# Editing a nanobody against orotidine 5'-phosphate decarboxylase

The target is orotidine 5'-phosphate decarboxylase from Gammaproteobacteria: MKTKKVHSILHNVIDPSSCRLKIGKEMFTRFGPQFVTQLQQQGFDIFLDLKFHDIPNTVARAVAAAADLGVWMVNVHASGGSRMMRAAKESLSSFGKEAPLLTAVTVLTSMDQSDLH

Starting nanobody, numbered sequentially along the chain: QVQLVESGGGLVQAGGSLRLSCAVSGRTDSSSPMGWFRQAPGKEREFVAGIRGRVGITYVADSAKGRFTISRDNAKNSVYLQMDSLKPEDTALYYCAALLYRVPLAKFGPSSADYWGQGTQVTVSS

In silico complex, binder last:
């Protein structure tokens, strides 16, 4: 099953059973959590790609809020360190099998090529 | 062990309404995916509606969209199917089911369920 950006869905009819949808910072800022819920009610699983990066307690609360929405996957920045990532993981313990997948994005995957010189 | 007991079936005239209830016991997570299926005589069991997650994300099969609404009451450990504008083709044995995790909502089928209730009959007369 492929993951697709939401803006491409707005121009096409897509079978919800054939893909998952990625919602990033722009779409989430524009349309908020209700848009996530609406897409899920159409049958889509959602990757909420917000790359949380903050002090541990703030990230833990943000990850738990994403879990409350019922998303399939949520991510954090690995550069936030082990305390932040541990807090994020622990915030999901009460969600059981409905917990979203939690992934970490490394700095190298998000860096501008000019930053590598 | 999860146990599911359906109720609320019966005989109703076309255009009428029924509300099915599913009492759930033995479940530790009230956000677990739950759903309704139906089986008409001579046909395969088919998905009708499902609900999952803490916010209560729902999905209703195309044949029932706009007419059926799934909901739940966590305090009563119950899942409901409100059926409005009933048609004779809605006549079937209706089953409550506990669904597998991480199945896309649009892909629910009989293989997506771990546990089944005994079923409640809905008969819609013309």
């Amino acid at each position: 099953m492929k993951t697709k950006k939401v803006h491409s869905i707005l121009h096409n009819v897509i079978d919800p059973s054939s893909c998952r949808l990625k919602i990033g910072k722009e779409m989430f800022t524009r349309f908020g959590p209700q848009f996530v819920t609406q897409l899920q009610q159409q049958g889509f699983d959602i990757f909420l790609d917000l790359k949380f990066h903050d002090i541990p307690n703030t990230v833990a609360r943000a990850v738990a809020a994403a879990a409350d929405l019922g998303v399939w996957m949520v991510n954090v920045h690995a550069s936030g360190g082990s305390r932040m990532m541990r807090a994020a993981k622990e915030s999901l313990s009460s969600f059981g099998k409905e917990a979203p997948l939690l992934t970490a994005v490394t700095v190298l995957t998000s860096m501008d090529q000019s930053d590598l010189h | 062990q999860v146990q599911l007991v359906e109720s609320g079936g019966g005989l109703v005239q076309a255009g009428g309404s029924l509300r099915l209830s599913c009492a759930v016991s033995g479940r530790t997570d009230s956000s677990s995916p739950m759903g309704w299926f139906r089986q008409a005589p001579g046909k395969e069991r088919e998905f009708v509606a499902g609900i999952r997650g803490r916010v209560g994300i729902t999905y209703v099969a195309d044949s029932a969209k706009g007419r059926f609404t799934i909901s739940r009451d966590n305090a009563k450990n119950s899942v409901y199917l409100q059926m409005d504008s009933l048609k004779p083709e809605d006549t079937a044995l209706y089953y409550c089911a506990a669904l597998l995790y991480r199945v896309p909502l649009a892909k629910f089928g009989p293989s997506s369920a771990d546990y089944w209730g005994q079923g409640t009959q809905v008969t819609v007369s013309s």

All structures and outcomes here are computed predictions, untested by experiment.

## 1. Ser32Arg/Tyr101Asn

Ser32Arg/Tyr101Asn is predicted to bind worse than the starting design, which remains the baseline. Tyr101 in the binder's CDR3 loop rests against target Lys97 and Glu98, while Ser32 in CDR1 only grazes Glu98. The variant cannot be placed reliably, so lost aromatic packing is only a possible explanation.

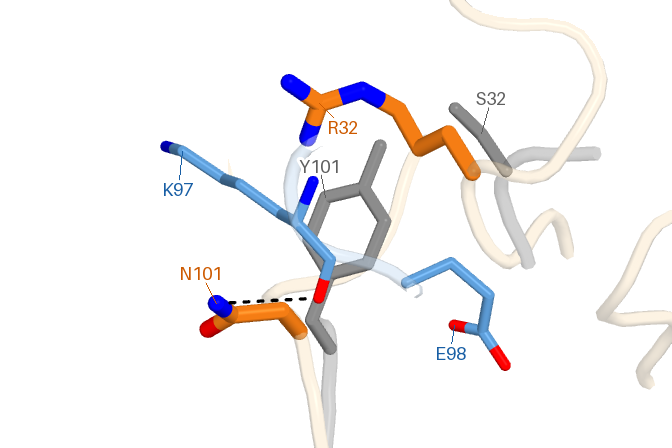
Ser32Arg/Tyr101Asn near target Lys97 and Glu98, with old side chains gray, new ones orange and target residues blue. These views use one predicted model apiece and draw its polar contacts as dashes; the description keeps to bonds found in a majority of the models.

## 2. Arg102Ile

With Arg102Ile, the modelled interface deteriorates, and the baseline stands. Binder Arg102 hydrogen-bonds to the backbone of target Trp72 and Ala99 and lies against target Leu101. An isoleucine side chain cannot donate hydrogen bonds, a plausible cause, although the variant's position is uncertain.

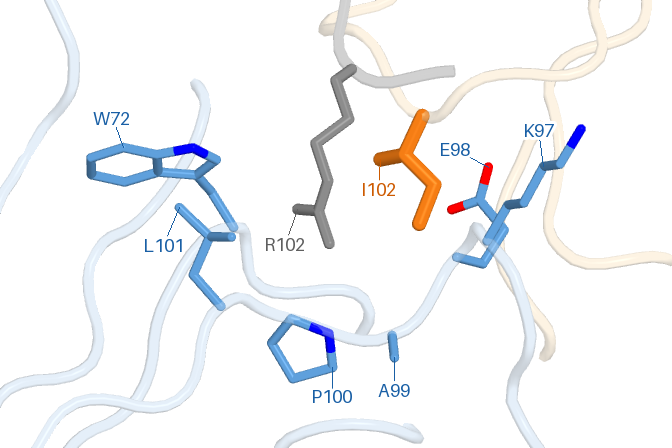
Arg102Ile laid onto the baseline pose, with target Trp72 and Lys97 through Leu101.

## 3. Pro33Arg

Pro33Arg is predicted to bind better and becomes the baseline. Binder Pro33 simply touches target Glu98; arginine keeps that contact and adds a salt bridge. Pairing a positive side chain with this carboxylate probably helps. Elsewhere, binder Pro104 gains contact with target Asp45.

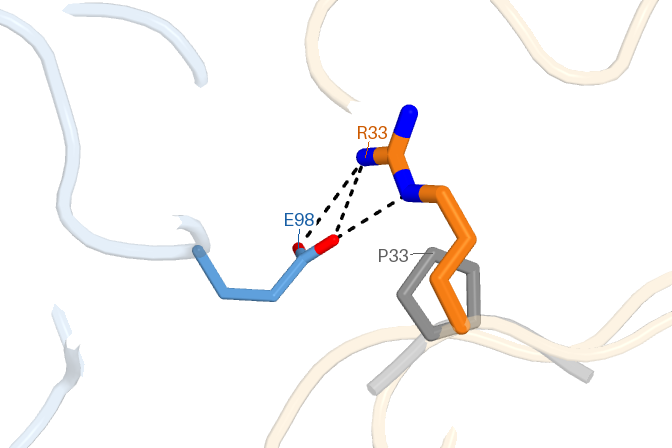
Pro33Arg beside target Glu98.

## 4. Tyr101Ser/Leu105Thr

The modelled interface improves with Tyr101Ser/Leu105Thr, and both edits are carried forward. Ser101 keeps tyrosine's contact with target Lys97 but not Glu98. Leu105 has no steady partner in the preceding baseline, whereas Thr105 touches target Gly43 and hydrogen-bonds to target Asp45 through both backbone and side chain.

Binder Ala106 also gains a backbone hydrogen bond with Gly43. These bonds may outweigh two losses: binder Arg52's salt bridge to Glu98 and binder Pro104's contact with Asp45. Neither edit is tested alone.

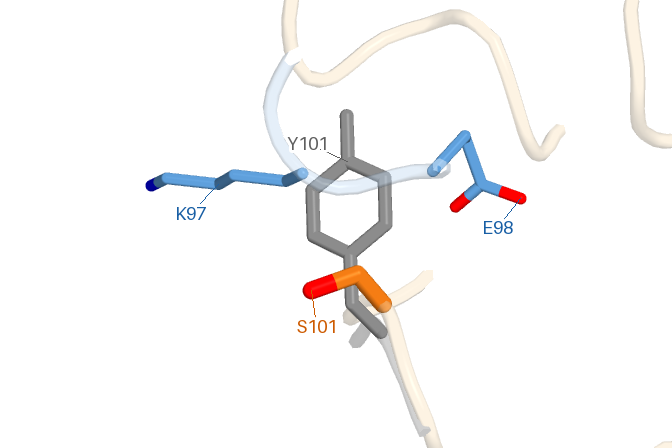
Tyr101Ser beside target Lys97 and Glu98.

## 5. Tyr59His/Ser101Gly

By the model, Tyr59His/Ser101Gly is far less likely to bind, so it is dropped. In CDR2, His59 preserves tyrosine's packing against target Gln42 and Gly43 and adds a hydrogen bond to the target's Gln41 backbone. Gly101 loses contact with target Lys97, though binder Arg102 now bonds to that residue's backbone. These contacts hardly explain so large a decline; glycine may loosen CDR3.

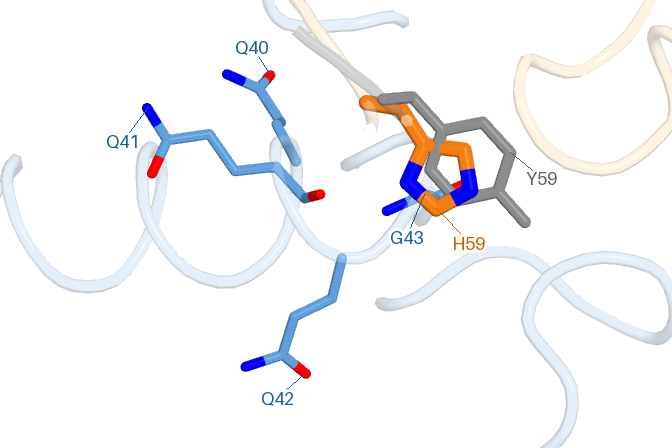
Tyr59His with target Gln40, Gln41, Gln42 and Gly43.

## 6. Ser32Arg/Arg102Tyr

Ser32Arg/Arg102Tyr is predicted to destabilize the complex greatly and is not kept. In the baseline, Ser32 brushes target Glu98, and Arg102 bonds to the backbone of target Ala99. Tyrosine may be unable to reproduce that bond, but no dependable arrangement emerges, and Ser32Arg could also contribute.

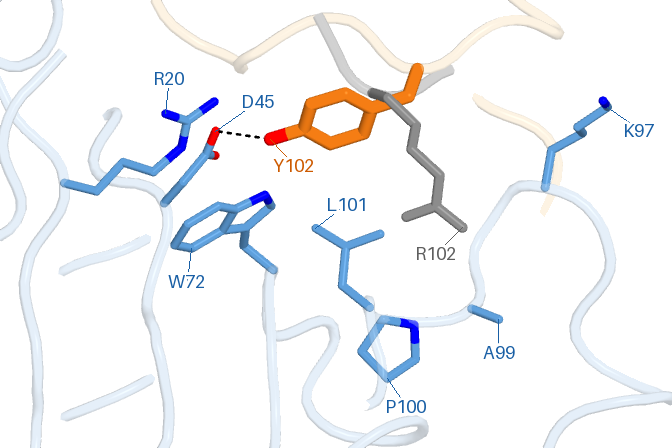
Arg102Tyr among target residues including Trp72, Lys97 and Ala99.

## 7. Arg52Gly/Arg102Asn

Predicted binding is far worse for Arg52Gly/Arg102Asn, leaving the baseline unchanged. Both arginines hydrogen-bond to the target backbone, Arg52 at Gly70 and Arg102 at Ala99. Glycine has no side chain and asparagine is much shorter, so lost reach may explain why the model cannot settle on a placement.

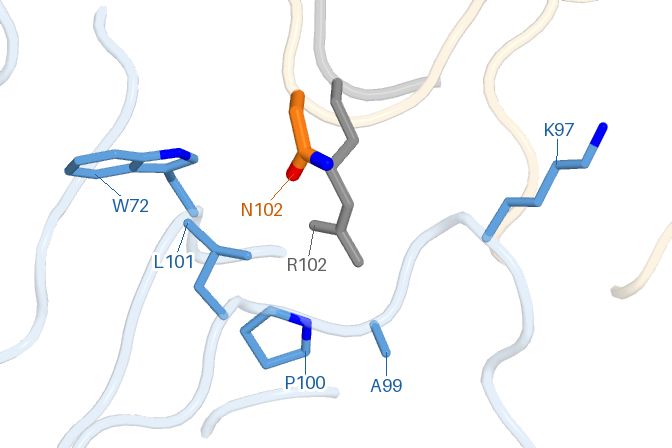
Arg102Asn with target Trp72, Lys97, Ala99, Pro100 and Leu101.

## 8. Tyr59Glu/Thr105Tyr

With Tyr59Glu/Thr105Tyr, the modelled interface deteriorates sharply, and both edits are discarded. Tyr59 normally lies against target Gln42 and Gly43, and Thr105 bonds to target Asp45. The new contacts are uncertain, but glutamate removes a flat packing surface, and tyrosine may be too bulky for threonine's place.

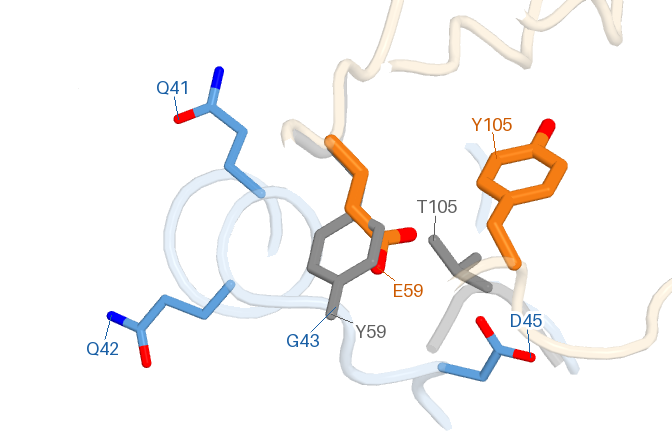
Tyr59Glu/Thr105Tyr laid onto the baseline pose, with target Gln41, Gln42, Gly43 and Asp45.

## 9. Arg33Gln/Lys107Gly

Arg33Gln/Lys107Gly is predicted to bind far worse, so the baseline holds. Neutral glutamine cannot replace Arg33's salt bridge to target Glu98, and glycine removes the side chain that Lys107 rests against target Met1 and Ser17. Either loss could matter; the variant gives no trustworthy structure to inspect.

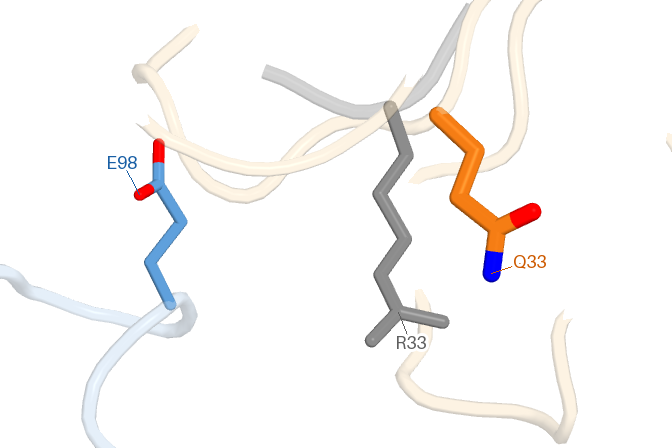
Arg33Gln beside target Glu98.

## 10. Arg52His/Ala106Met

The model finds Arg52His/Ala106Met much less likely to bind, and it is set aside. In the baseline, Arg52 reaches the backbone of target Gly70, while Ala106 nestles against target Pro16, Ser17 and Gly43. Histidine may fall short and methionine may crowd its neighbours, though the variant's placement is too uncertain to tell.

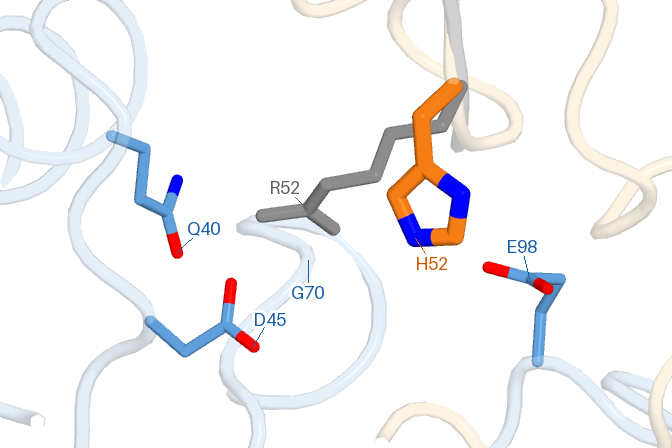
Arg52His laid onto the baseline pose, with target Gln40, Asp45, Gly70 and Glu98.

## 11. Arg33Val/Ser101Val

A large destabilization of the complex is predicted for Arg33Val/Ser101Val, which is not retained. Arg33 pairs with target Glu98, and Ser101 touches target Lys97. The variant has no reliable pose, but two branched, nonpolar side chains may suit this charged loop poorly.

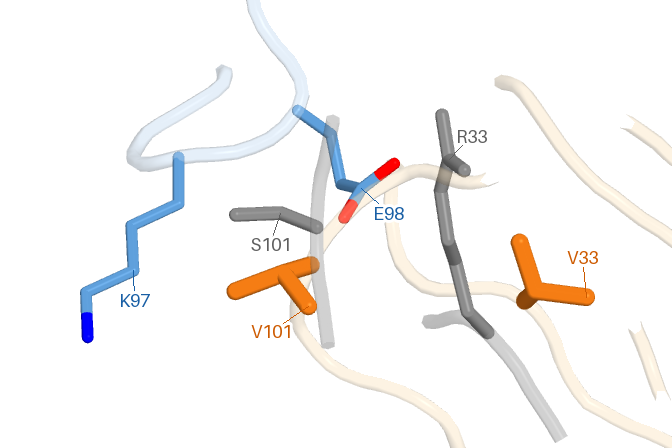
Arg33Val/Ser101Val near target Lys97 and Glu98.

## 12. Arg54Ile/Ser101Tyr

Arg54Ile/Ser101Tyr is predicted to bind worse, and the baseline stays. Ile54 keeps arginine's packing against target Phe95 but loses its salt bridge to target Asp68 and hydrogen bonds to target Ser94. Tyr101 touches target Glu98 as well as Lys97, and binder Arg52 gains a salt bridge to target Asp45. The lost polar bonds may dominate, although restoring tyrosine could itself be costly.

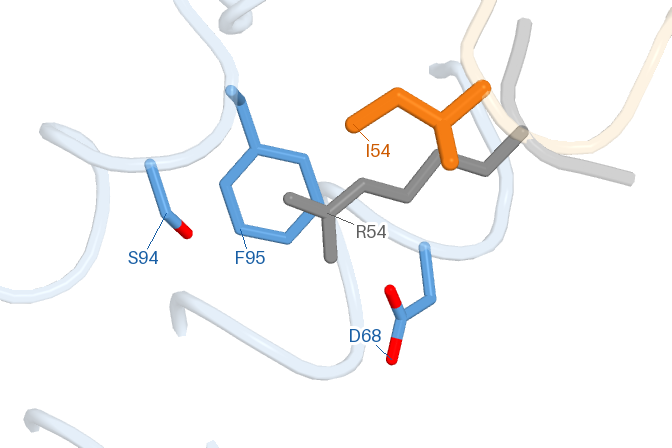
Arg54Ile with target Asp68, Ser94 and Phe95.

## 13. Arg33Pro/Met34Val

Arg33Pro/Met34Val is predicted to stabilize the complex and becomes the baseline. The restored proline touches target Glu98 without arginine's salt bridge, and residue 34 has no steady target contact before or after. Glu98 instead gains a salt bridge from binder Arg52 and a hydrogen bond from binder Ser101.

Meanwhile, binder Arg52, Arg54 and Thr105 lose their respective contacts with target Gly70, Asp68 and Gly43. Since arginine beat proline earlier, valine may help indirectly by repositioning the loops, but the intervening CDR3 edits could also change what position 33 needs.

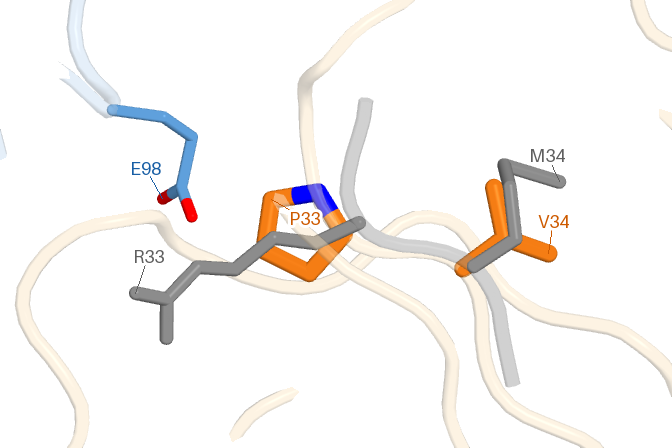
Arg33Pro/Met34Val with target Glu98.

## 14. Pro33Tyr/Arg52Lys

The modelled interface deteriorates severely with Pro33Tyr/Arg52Lys, so neither edit is kept. Both original residues touch target Glu98, with Arg52 supplying the salt bridge. Lysine retains the charge but lacks arginine's broad hydrogen-bonding group, and tyrosine adds bulk nearby. Without a dependable structure, both explanations remain tentative.

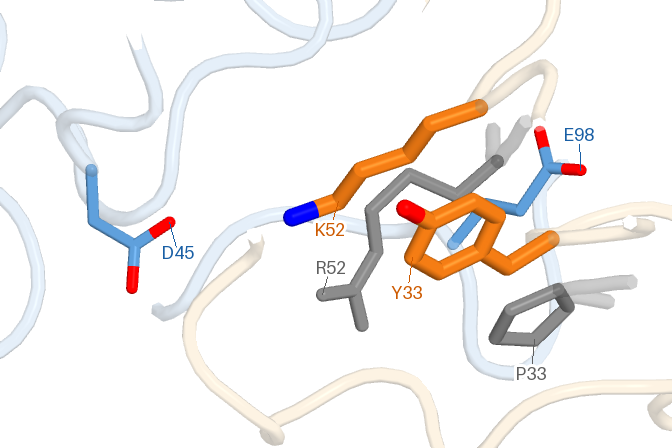
Pro33Tyr/Arg52Lys near target Asp45 and Glu98.

## 15. Asp114Ala

Asp114Ala leaves predicted binding about the same and is not carried forward. Neither aspartate nor alanine at this CDR3 position makes steady contact with the target, which probably explains why removing a charge matters so little.

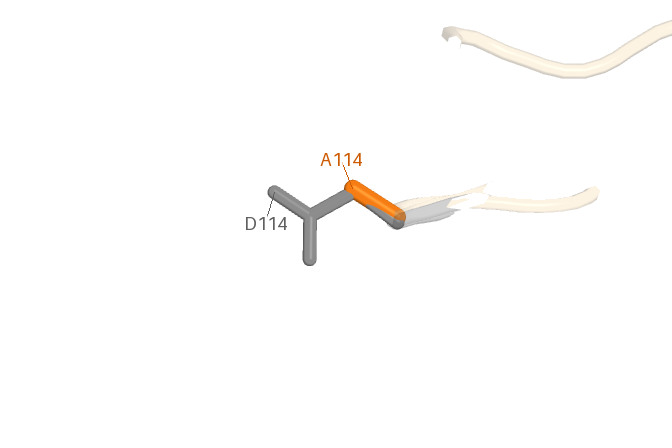
Asp114Ala, with no target residue close enough to draw.

## 16. Ser31Asn/Pro104Gly

By the model, Ser31Asn/Pro104Gly is far less likely to bind, and the baseline remains. Ser31 grazes target Phe95 and Glu98, Asn31 only the latter. Pro104 rests on target Met1, whereas Gly104 merely brushes target Asp45.

The whole binder shifts: its Tyr59 leaves target Gln42 and Gly43, and its Ser101 loses the bond to Glu98. New contacts from binder Arg52, Arg54 and Ile57 to target Gly70, Asp68 and Gln41 apparently do not compensate. Exchanging rigid proline for flexible glycine may unsettle CDR3.

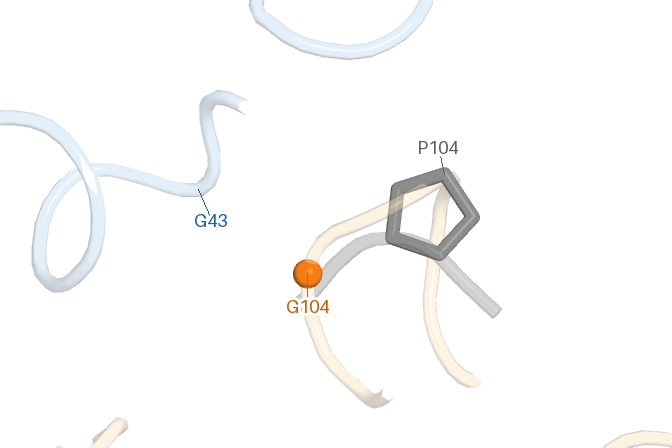
Pro104Gly near target Gly43, with the baseline binder laid onto the variant's pose.

## The resulting design

The best design overall, variant 13, differs from the start by Met34Val/Tyr101Ser/Leu105Thr. It is predicted to bind far better than the starting nanobody, with moderate confidence in the modelled interface.

Final sequence: QVQLVESGGGLVQAGGSLRLSCAVSGRTDSSSPVGWFRQAPGKEREFVAGIRGRVGITYVADSAKGRFTISRDNAKNSVYLQMDSLKPEDTALYYCAALLSRVPTAKFGPSSADYWGQGTQVTVSS

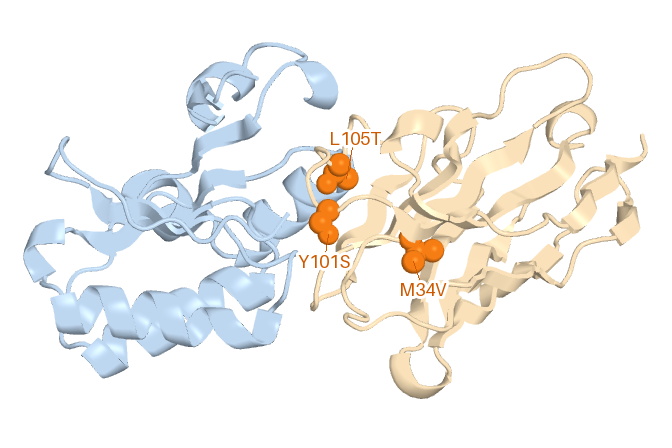
The whole final complex, with the target pale blue, the binder pale orange and the Met34Val/Tyr101Ser/Leu105Thr side chains as orange spheres.

## What this target wants from a binder

The predictions favor polar partners for two target acids: binder Arg52 and Ser101 at Glu98, and a compact hydrogen-bonding residue, Thr105, at Asp45. Binder Arg54 offers both a hydrogen bond to target Ser94 and packing against Phe95. Further packing comes from the binder's aliphatic Ile57 against target Gln40 and Gly70, aromatic Tyr59 against target Gln42 and Gly43, rigid Pro104 against target Met1, and small Ala106 against target Pro16, Ser17 and Gly43. Val34 is favored alongside Pro33, despite making no steady contact itself.

The predictions also favor keeping binder Arg102: every variant replacing it fares worse, although it is not among the final design's steady contacts. They discourage replacing the arginines at binder positions 52 and 54, adding bulk at 105 or 106, and introducing glycine at 101, 104 or 107. Those warnings come from paired edits, so each position's share remains uncertain.